Substitutions in an antibody Fv modelled against a DUF503 domain-containing protein

The starting design is an antibody Fv lying across a helix and neighbouring strands of its target, a DUF503 domain-containing protein. Nothing here is measured; every structure and outcome is computed.

Target: MFELIIKAIEVQLFIFNAYSLKDKRSVVRSLIEKIKNRFNVSICETDNLSLWNKATIAIACVSNAAAHCDQIMDKVINFIDGDDRVEVTNISTIM

Starting design: VH: QVQLQQSGTELKKPGASVKISCKATGYSITTSSFEWIKQRPGHGLEWIGEIMPAGGETNYNENFKGKATFTANTSSNTVYMQLSSLTSEDSAVYYCARDYRDSYIGYWGQGTLVTVSA VL: DIVMTQSQKFMSTSVGDRVSVTCKASQNGIYLVAWYQEKPGQSPKTLIYSKSKRFSGVPDRFTGSASGTDFTLTITNVQSEDLAEYFCQQYQTKEYTFGGGTKLEIK

Predicted complex (target, then binder):
């Protein structure tokens, strides 16, 4: 059975030890690049672009199985949780 | 150190109302969001809702709409919950709690026992 | 609503043991789960947030973990002061919901 599954979430982050927008952007860009290199997802920063210690990133997965998207999202969230520069404060479903 | 101090035990008759206070110390309530939680023996914990004092925004559990009303007074650094039209089902311990980073509960008040009986 | 189910209402253990309290979410995609400890005569205290992160001041013998919809609070080297009721909570999707609680007794 073949079907198209698209899942997307927004993740809000608190960034520790950010003293400028430049510090925050460095952390967020680093995190996004690490995620892109390890997981088959589309990802970008979508909100809180002017805040020093908060960021919002959107993550999307495409698959032919809902369980596969769920597994990828679980792994991405766990990867973010392992980064001590940030803390996940909120998650919401876009799609 | 006590960070959230709630008002004391309330004994009420059916049909009355009660207003529970929750005073914060050591920080301004405008820097946090606050949750209200109900606990009855044998019923566990129920989320009543939340208030964000800085903007005055509130969110209520559907089961408590019309029952609970949240307010805040930034001058006294206190959040409040009023329960209206009390019944025996409202007999419980009520907690206020402070969210950390507008996310998870970090600190709980000591609880306020409300007893409703004829 | 997301239902958080703690199927064991009571558990009994001994000082020095390892015990696990379980909590199951009614759907996938729940990541923001907390655990609270309520000792007799005291208000709840936060132990774990974000399924596995220890709140400030919580001993490292308390650990949180997750697999799919199953969330676990593990207590190693159980102490007599761990006599309490333990609650899970999801704080991701409103309306926020708690598990029914698990009362841990120490022999």

Binder residues are marked VH or VL and numbered sequentially along each chain; unmarked residues belong to the target. CDR-L1 and CDR-L2 face the helix bearing Asp74, Asn78 and Asp81, while CDR-H3 reaches Phe14, Phe16, Glu87 and Thr89. Each trial is compared with the template, the best design so far.

Trial 1. VL Leu32Pro replaces a leucine resting against strand residues Asn90 and Ile91, and VL Ser50Val a serine grazing Asp81. With these on the binder, predicted binding is sharply down. No reliable pose emerges. Proline may distort CDR-L1, though valine beside a carboxylate could also contribute.

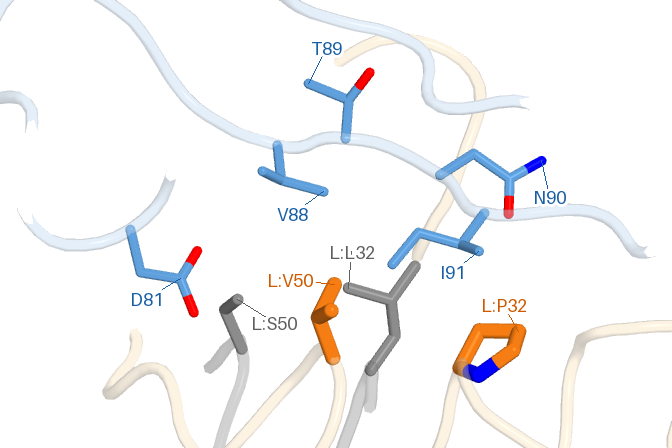
VL Leu32Pro and Ser50Val near Asp81, Asn90 and Ile91, with old side chains gray, new ones orange and target residues blue. Here and below, any dashes link polar atoms that lie close in one sampled model; the description keeps to bonds found in a majority of the models.

Trial 2. VH Arg101 lies against Phe14 and Phe16 and forms a salt bridge with Glu87. Grafting VH Arg101Asn onto the template greatly loosens its predicted grip. The complex has no dependable geometry. Short, neutral asparagine probably cannot replace a side chain that both covers aromatic rings and pairs with an acid.

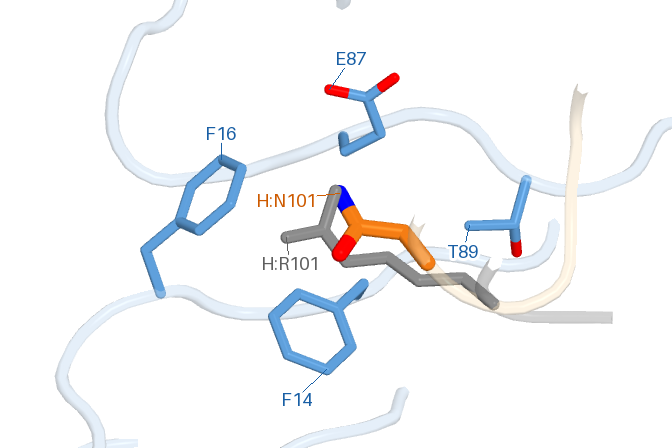
VH Arg101Asn with Phe14, Phe16 and Glu87.

Trial 3. VL Leu32His and VL Ser50Asn alter the residues beside Asn90, Ile91 and Asp81. When they are modelled, the complex is strongly destabilized. Its arrangement is uncertain. Polar histidine may suit Ile91 poorly, but the substitutions cannot be judged separately.

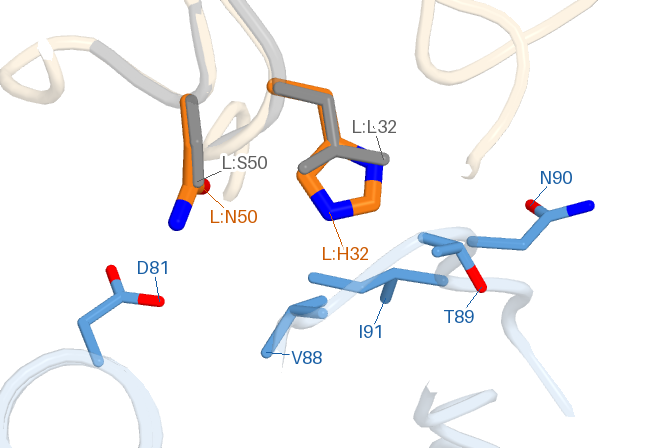
VL Leu32His and Ser50Asn laid onto the template's pose, near Asp81, Asn90 and Ile91.

Trial 4. VH Arg101Phe replaces the arginine spanning Phe14, Phe16 and Glu87, and VH Tyr104Phe a tyrosine brushing Glu87. When it comes to this pair, predicted binding gets much worse. No trustworthy pose results. Both substitutions remove polar groups near Glu87, which added aromatic surface apparently cannot offset.

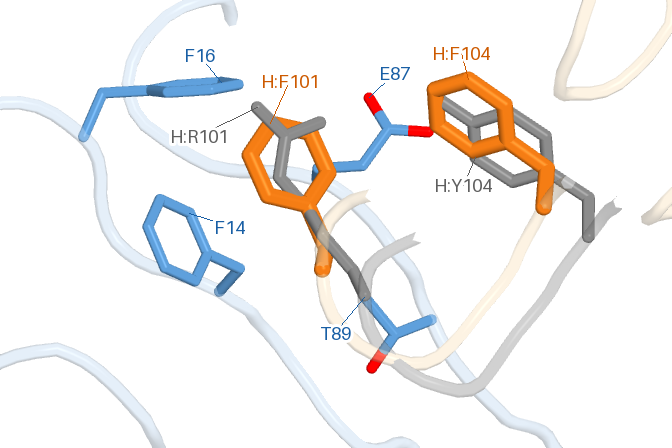
VH Arg101Phe and Tyr104Phe with Phe14, Phe16 and Glu87.

Trial 5. VH Met52Phe changes a residue without steady target contact; VL Lys51Asp changes one that hydrogen-bonds to Asn78 and pairs with Asp81. Introducing them brings a steep decline in predicted binding. The binder cannot be placed reliably. Repulsion from Asp81 is a plausible, unisolated cause.

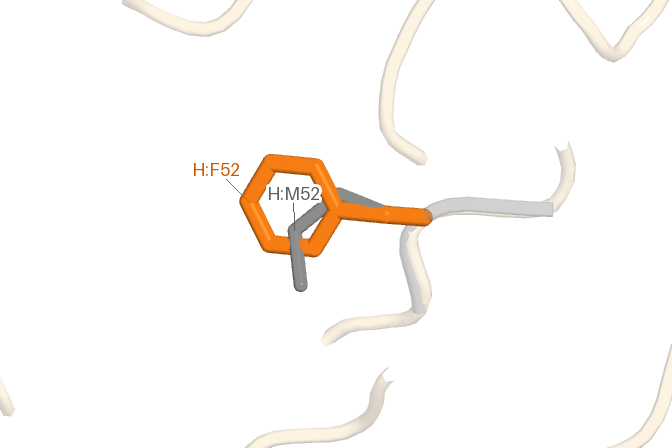
VH Met52Phe laid onto the template's pose, with no target residue close enough to draw.

Trial 6. The binder takes VL Leu32Phe, beside Asn90 and Ile91, and VL Ser50Tyr, at the edge of Asp81. Carrying both, it is expected to attach less firmly. VL Phe32 adds Val88 and Thr89, VL Tyr50 meets Val88 and hydrogen-bonds to Asp81, and VL Asn28 reaches Asp70. However, VH Arg101 loses its packing against Phe14, Phe16 and Glu87, suggesting that the bulkier rings shift the Fv at CDR-H3's expense.

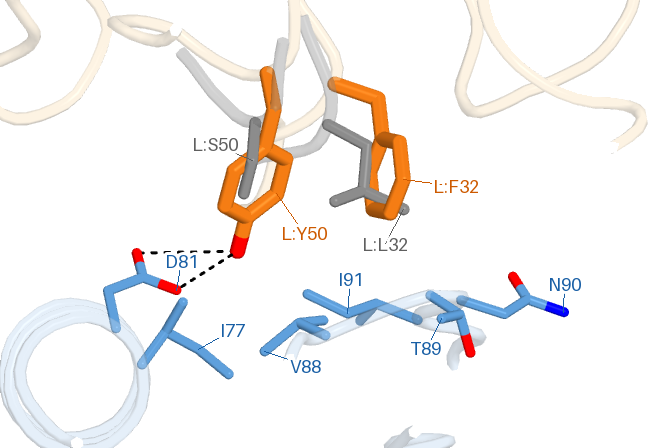
VL Leu32Phe and Ser50Tyr with Asp81 and the strand from Val88 to Ile91.

Trial 7. VL Tyr31Trp replaces a ring that touches Ile77 and Ile91 and hydrogen-bonds to Asp74. With it on the binder, predicted binding is up. Tryptophan keeps those contacts and reaches Ile9 and Met73, while VL Ser50 gains a hydrogen bond to Asp81. The larger indole likely fills the hydrophobic patch between helix and strands better while still offering a donor. This becomes the template.

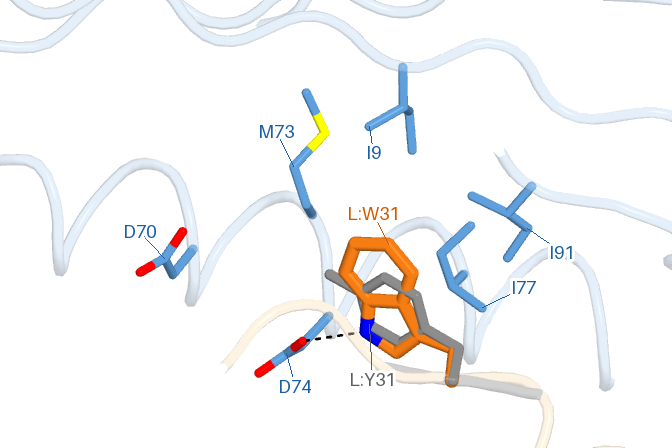
VL Tyr31Trp among Ile9, Met73, Asp74, Ile77 and Ile91.

Trial 8. VL Lys53 hydrogen-bonds to the Asp81 backbone, and VL Gln92 leans on Ile91. Grafting VL Lys53Arg and VL Gln92Ala onto the template greatly loosens its predicted grip. No credible pose remains. Alanine may uncover Ile91, or arginine may fit poorly despite conserving the charge.

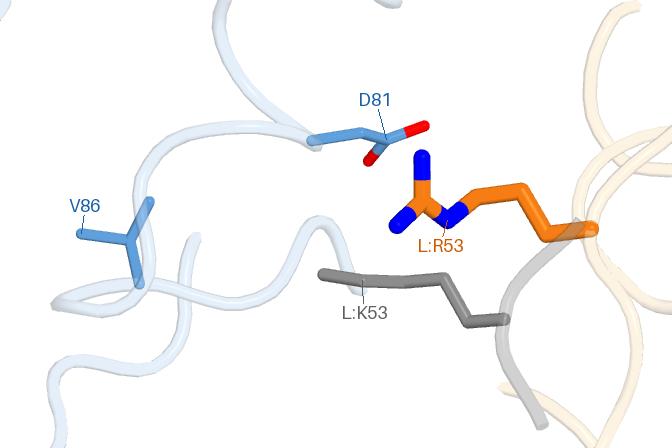
VL Lys53Arg beside Asp81 and Val86.

Trial 9. VH Tyr100Ile and VL Ser52Lys change residues with no steady target contact. When they are modelled, the complex is stabilized. VH Ile100 still makes no lasting contact and VL Lys52 only skims Asn78, so contacts do not explain the gain. Both enter the template.

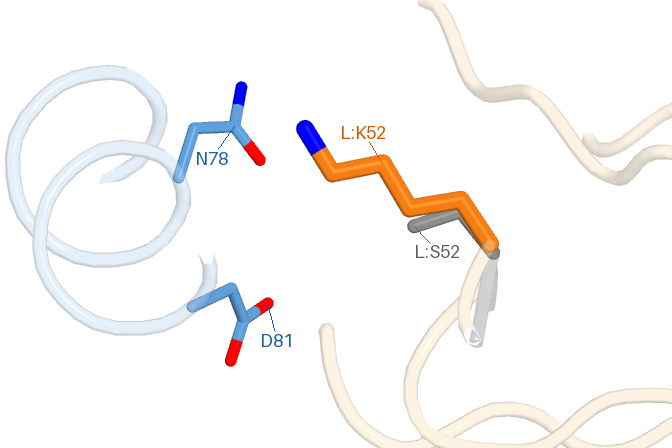
VL Ser52Lys near Asn78 and Asp81.

Trial 10. VL Trp31Tyr alters the ring in the hydrophobic patch, and VL Lys51Asp the partner of Asn78 and Asp81. Here predicted binding gets much worse. The Fv adopts a different pose: VL Tyr31 hydrogen-bonds to the Phe79 backbone and meets Gly82 and Asp83, while VL Asp51 makes no steady contact. Tyrosine supported the original pose, so the charge reversal is the likelier cause of the move.

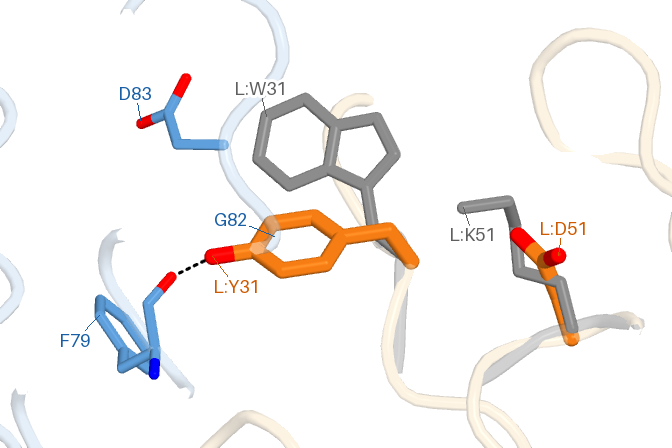
VL Trp31Tyr and Lys51Asp, template superposed on the variant, with Phe79, Gly82 and Asp83.

Trial 11. VH Arg101Val replaces the partner of Phe14, Phe16 and Glu87, and VL Leu32Met that of Asn90 and Ile91. Introducing them brings a decline in predicted binding. VH Val101 touches only Phe14 and Thr89, while VL Met32 adds Val88 and Thr89. VL Lys53 now pairs with Asp81 and Glu87, and VL Lys52 takes over the Asn78 bond from VL Lys51. VL Trp31 loses Met73, and VL Tyr49 its hydrogen bond to Glu87. The rearrangement seems to compensate only partly for the missing arginine.

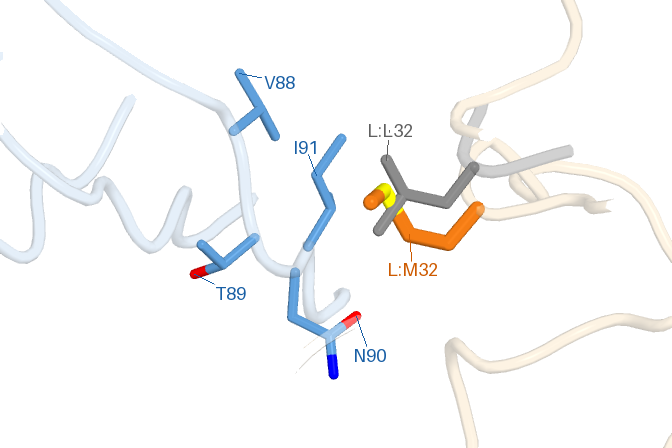
VL Leu32Met along the strand from Val88 to Ile91.

Trial 12. VH Arg101Gly removes the side chain at Phe14, Phe16 and Glu87, and VL Trp31Tyr shrinks the ring reaching Ile9 and Met73. Carrying both, the binder is expected to attach far less firmly. Its placement is unresolved, plausibly because two anchors weaken together.

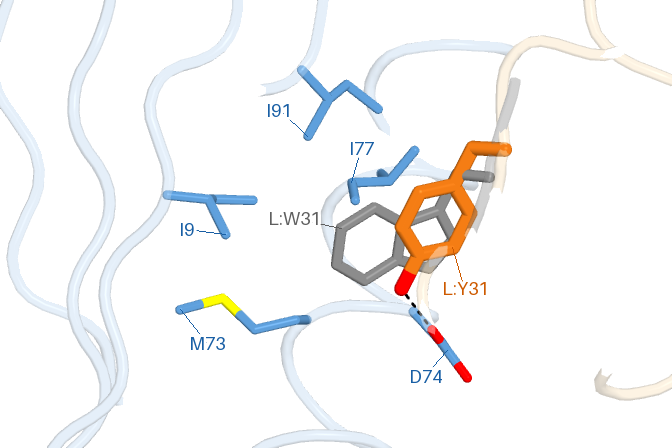
VL Trp31Tyr with Ile9, Met73, Asp74, Ile77 and Ile91.

Trial 13. VH Arg101Trp changes the residue at Phe14, Phe16 and Glu87, and VL Gln92Val the one against Ile91. With these on the binder, predicted binding is sharply down. No convincing pose forms. Tryptophan supplies bulk without a charge for Glu87, though valine may share responsibility.

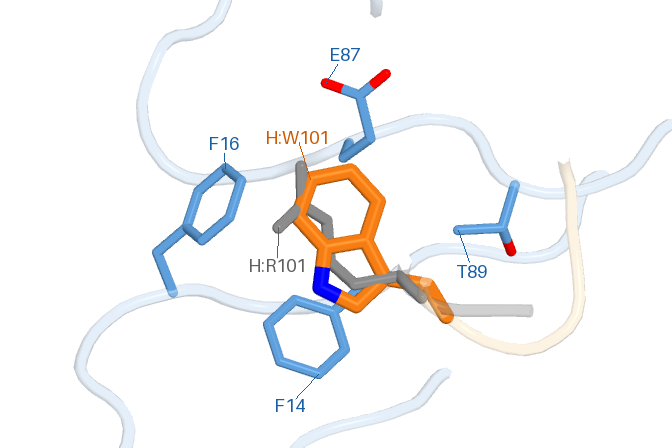
VH Arg101Trp with Phe14, Phe16 and Glu87.

Trial 14. VH Ser103 hydrogen-bonds to the Thr89 backbone, and framework residue VL Tyr49 to Glu87. Grafting VH Ser103Leu and VL Tyr49Phe onto the template greatly loosens its predicted grip. The pose is undetermined. Each substitution deletes a hydroxyl, probably costing polar contacts along this strand, and leucine may also crowd it.

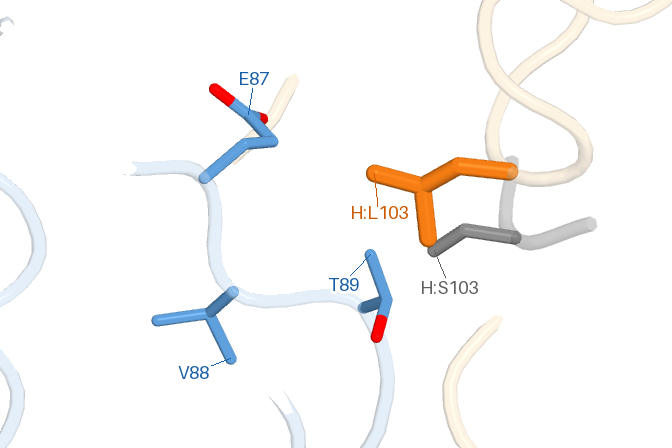
VH Ser103Leu beside Glu87, Val88 and Thr89.

Trial 15. VL Lys51Arg changes the partner of Asn78 and Asp81, and VL Lys52Ser a lysine just brushing Asn78. When they are modelled, the complex is stabilized. VL Arg51 keeps the hydrogen bond and salt bridge; VL Ser52 has no steady contact. Guanidinium may bridge the two helix residues better, although its effect is not isolated. Both carry forward.

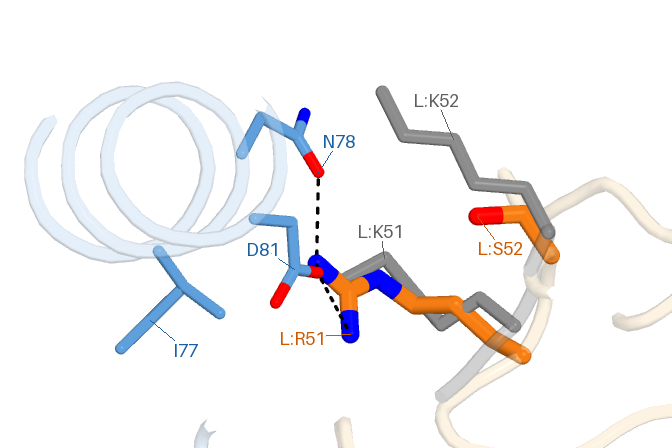
VL Lys51Arg and Lys52Ser near Ile77, Asn78 and Asp81.

Trial 16. VL Arg51His replaces the arginine holding Asn78 and Asp81. With this substitution, predicted binding gets much worse. Histidine only grazes Asp81, VL Lys53 trades its backbone bond for a salt bridge to that residue, and VL Trp31 loses Ile9 and Met73. A long cation here appears to help seat the tryptophan too.

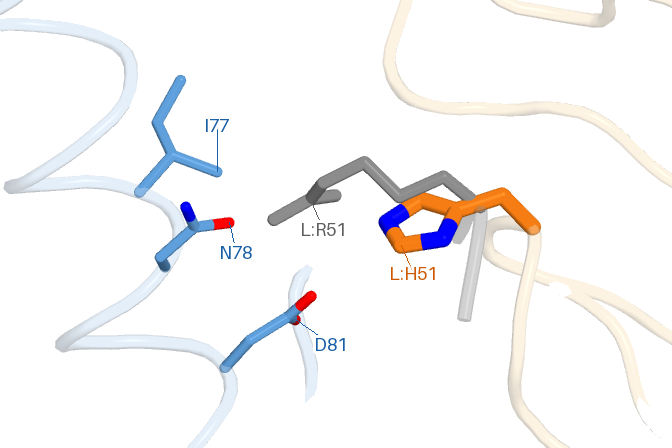
VL Arg51His near Ile77, Asn78 and Asp81.

Trial 17. VH Asp102Glu lengthens an acid that scarcely reaches Lys54. Introducing it brings essentially no shift in predicted binding. Glutamate forms a salt bridge with Lys54, but the cost of desolvating and ordering both side chains may cancel the benefit. The template keeps aspartate.

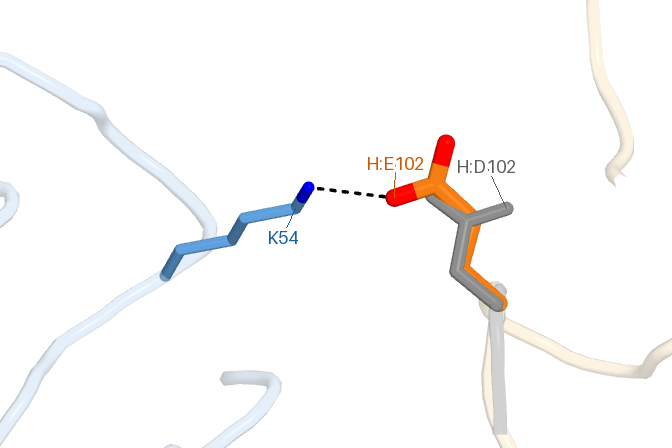
VH Asp102Glu with Lys54.

Trial 18. VL Leu32Met changes the contact with Asn90 and Ile91, and VL Arg51His that with Asn78 and Asp81. Carrying both, the binder is expected to attach far less firmly. Methionine again adds Val88 and Thr89, but histidine has no steady contact and VL Trp31 loses Met73. Extra strand contact seemingly cannot rescue a substitution that is damaging alone.

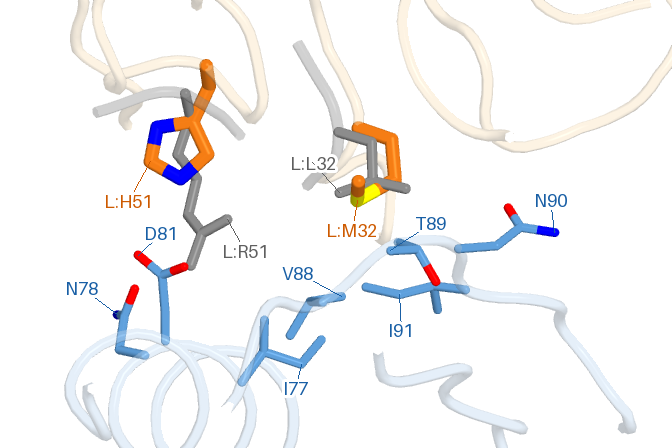
VL Leu32Met and Arg51His with Asn78, Asp81 and the strand from Val88 to Ile91.

The best design comes from trial 15 and carries VH Tyr100Ile, VL Tyr31Trp and VL Lys51Arg. It has a confidently modelled interface and far better predicted binding than the start.

Final design: VH: QVQLQQSGTELKKPGASVKISCKATGYSITTSSFEWIKQRPGHGLEWIGEIMPAGGETNYNENFKGKATFTANTSSNTVYMQLSSLTSEDSAVYYCARDIRDSYIGYWGQGTLVTVSA VL: DIVMTQSQKFMSTSVGDRVSVTCKASQNGIWLVAWYQEKPGQSPKTLIYSRSKRFSGVPDRFTGSASGTDFTLTITNVQSEDLAEYFCQQYQTKEYTFGGGTKLEIK

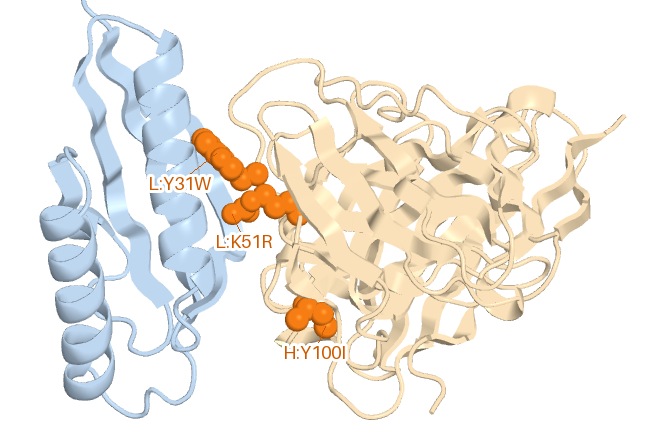
The final complex, target pale blue and binder pale orange, with side chains that differ from the start as orange spheres.

Against this target, the predictions favor tryptophan at VL 31, covering Ile9, Met73, Ile77 and Ile91 while bonding to Asp74. They favor long cations at VL 51, for Asn78 and Asp81, and at VH 101, where arginine joins Phe14 and Phe16 to Glu87. On weaker evidence from paired substitutions, they support keeping the hydroxyls of VH Ser103 and VL Tyr49, along with VL Leu32, VL Lys53 and VL Gln92. They disfavor acid or histidine at VL 51, neutral residues at VH 101, and added bulk at VL 32 and VL 50 together. Extra contacts offer no predicted advantage when they come at the expense of the main anchors.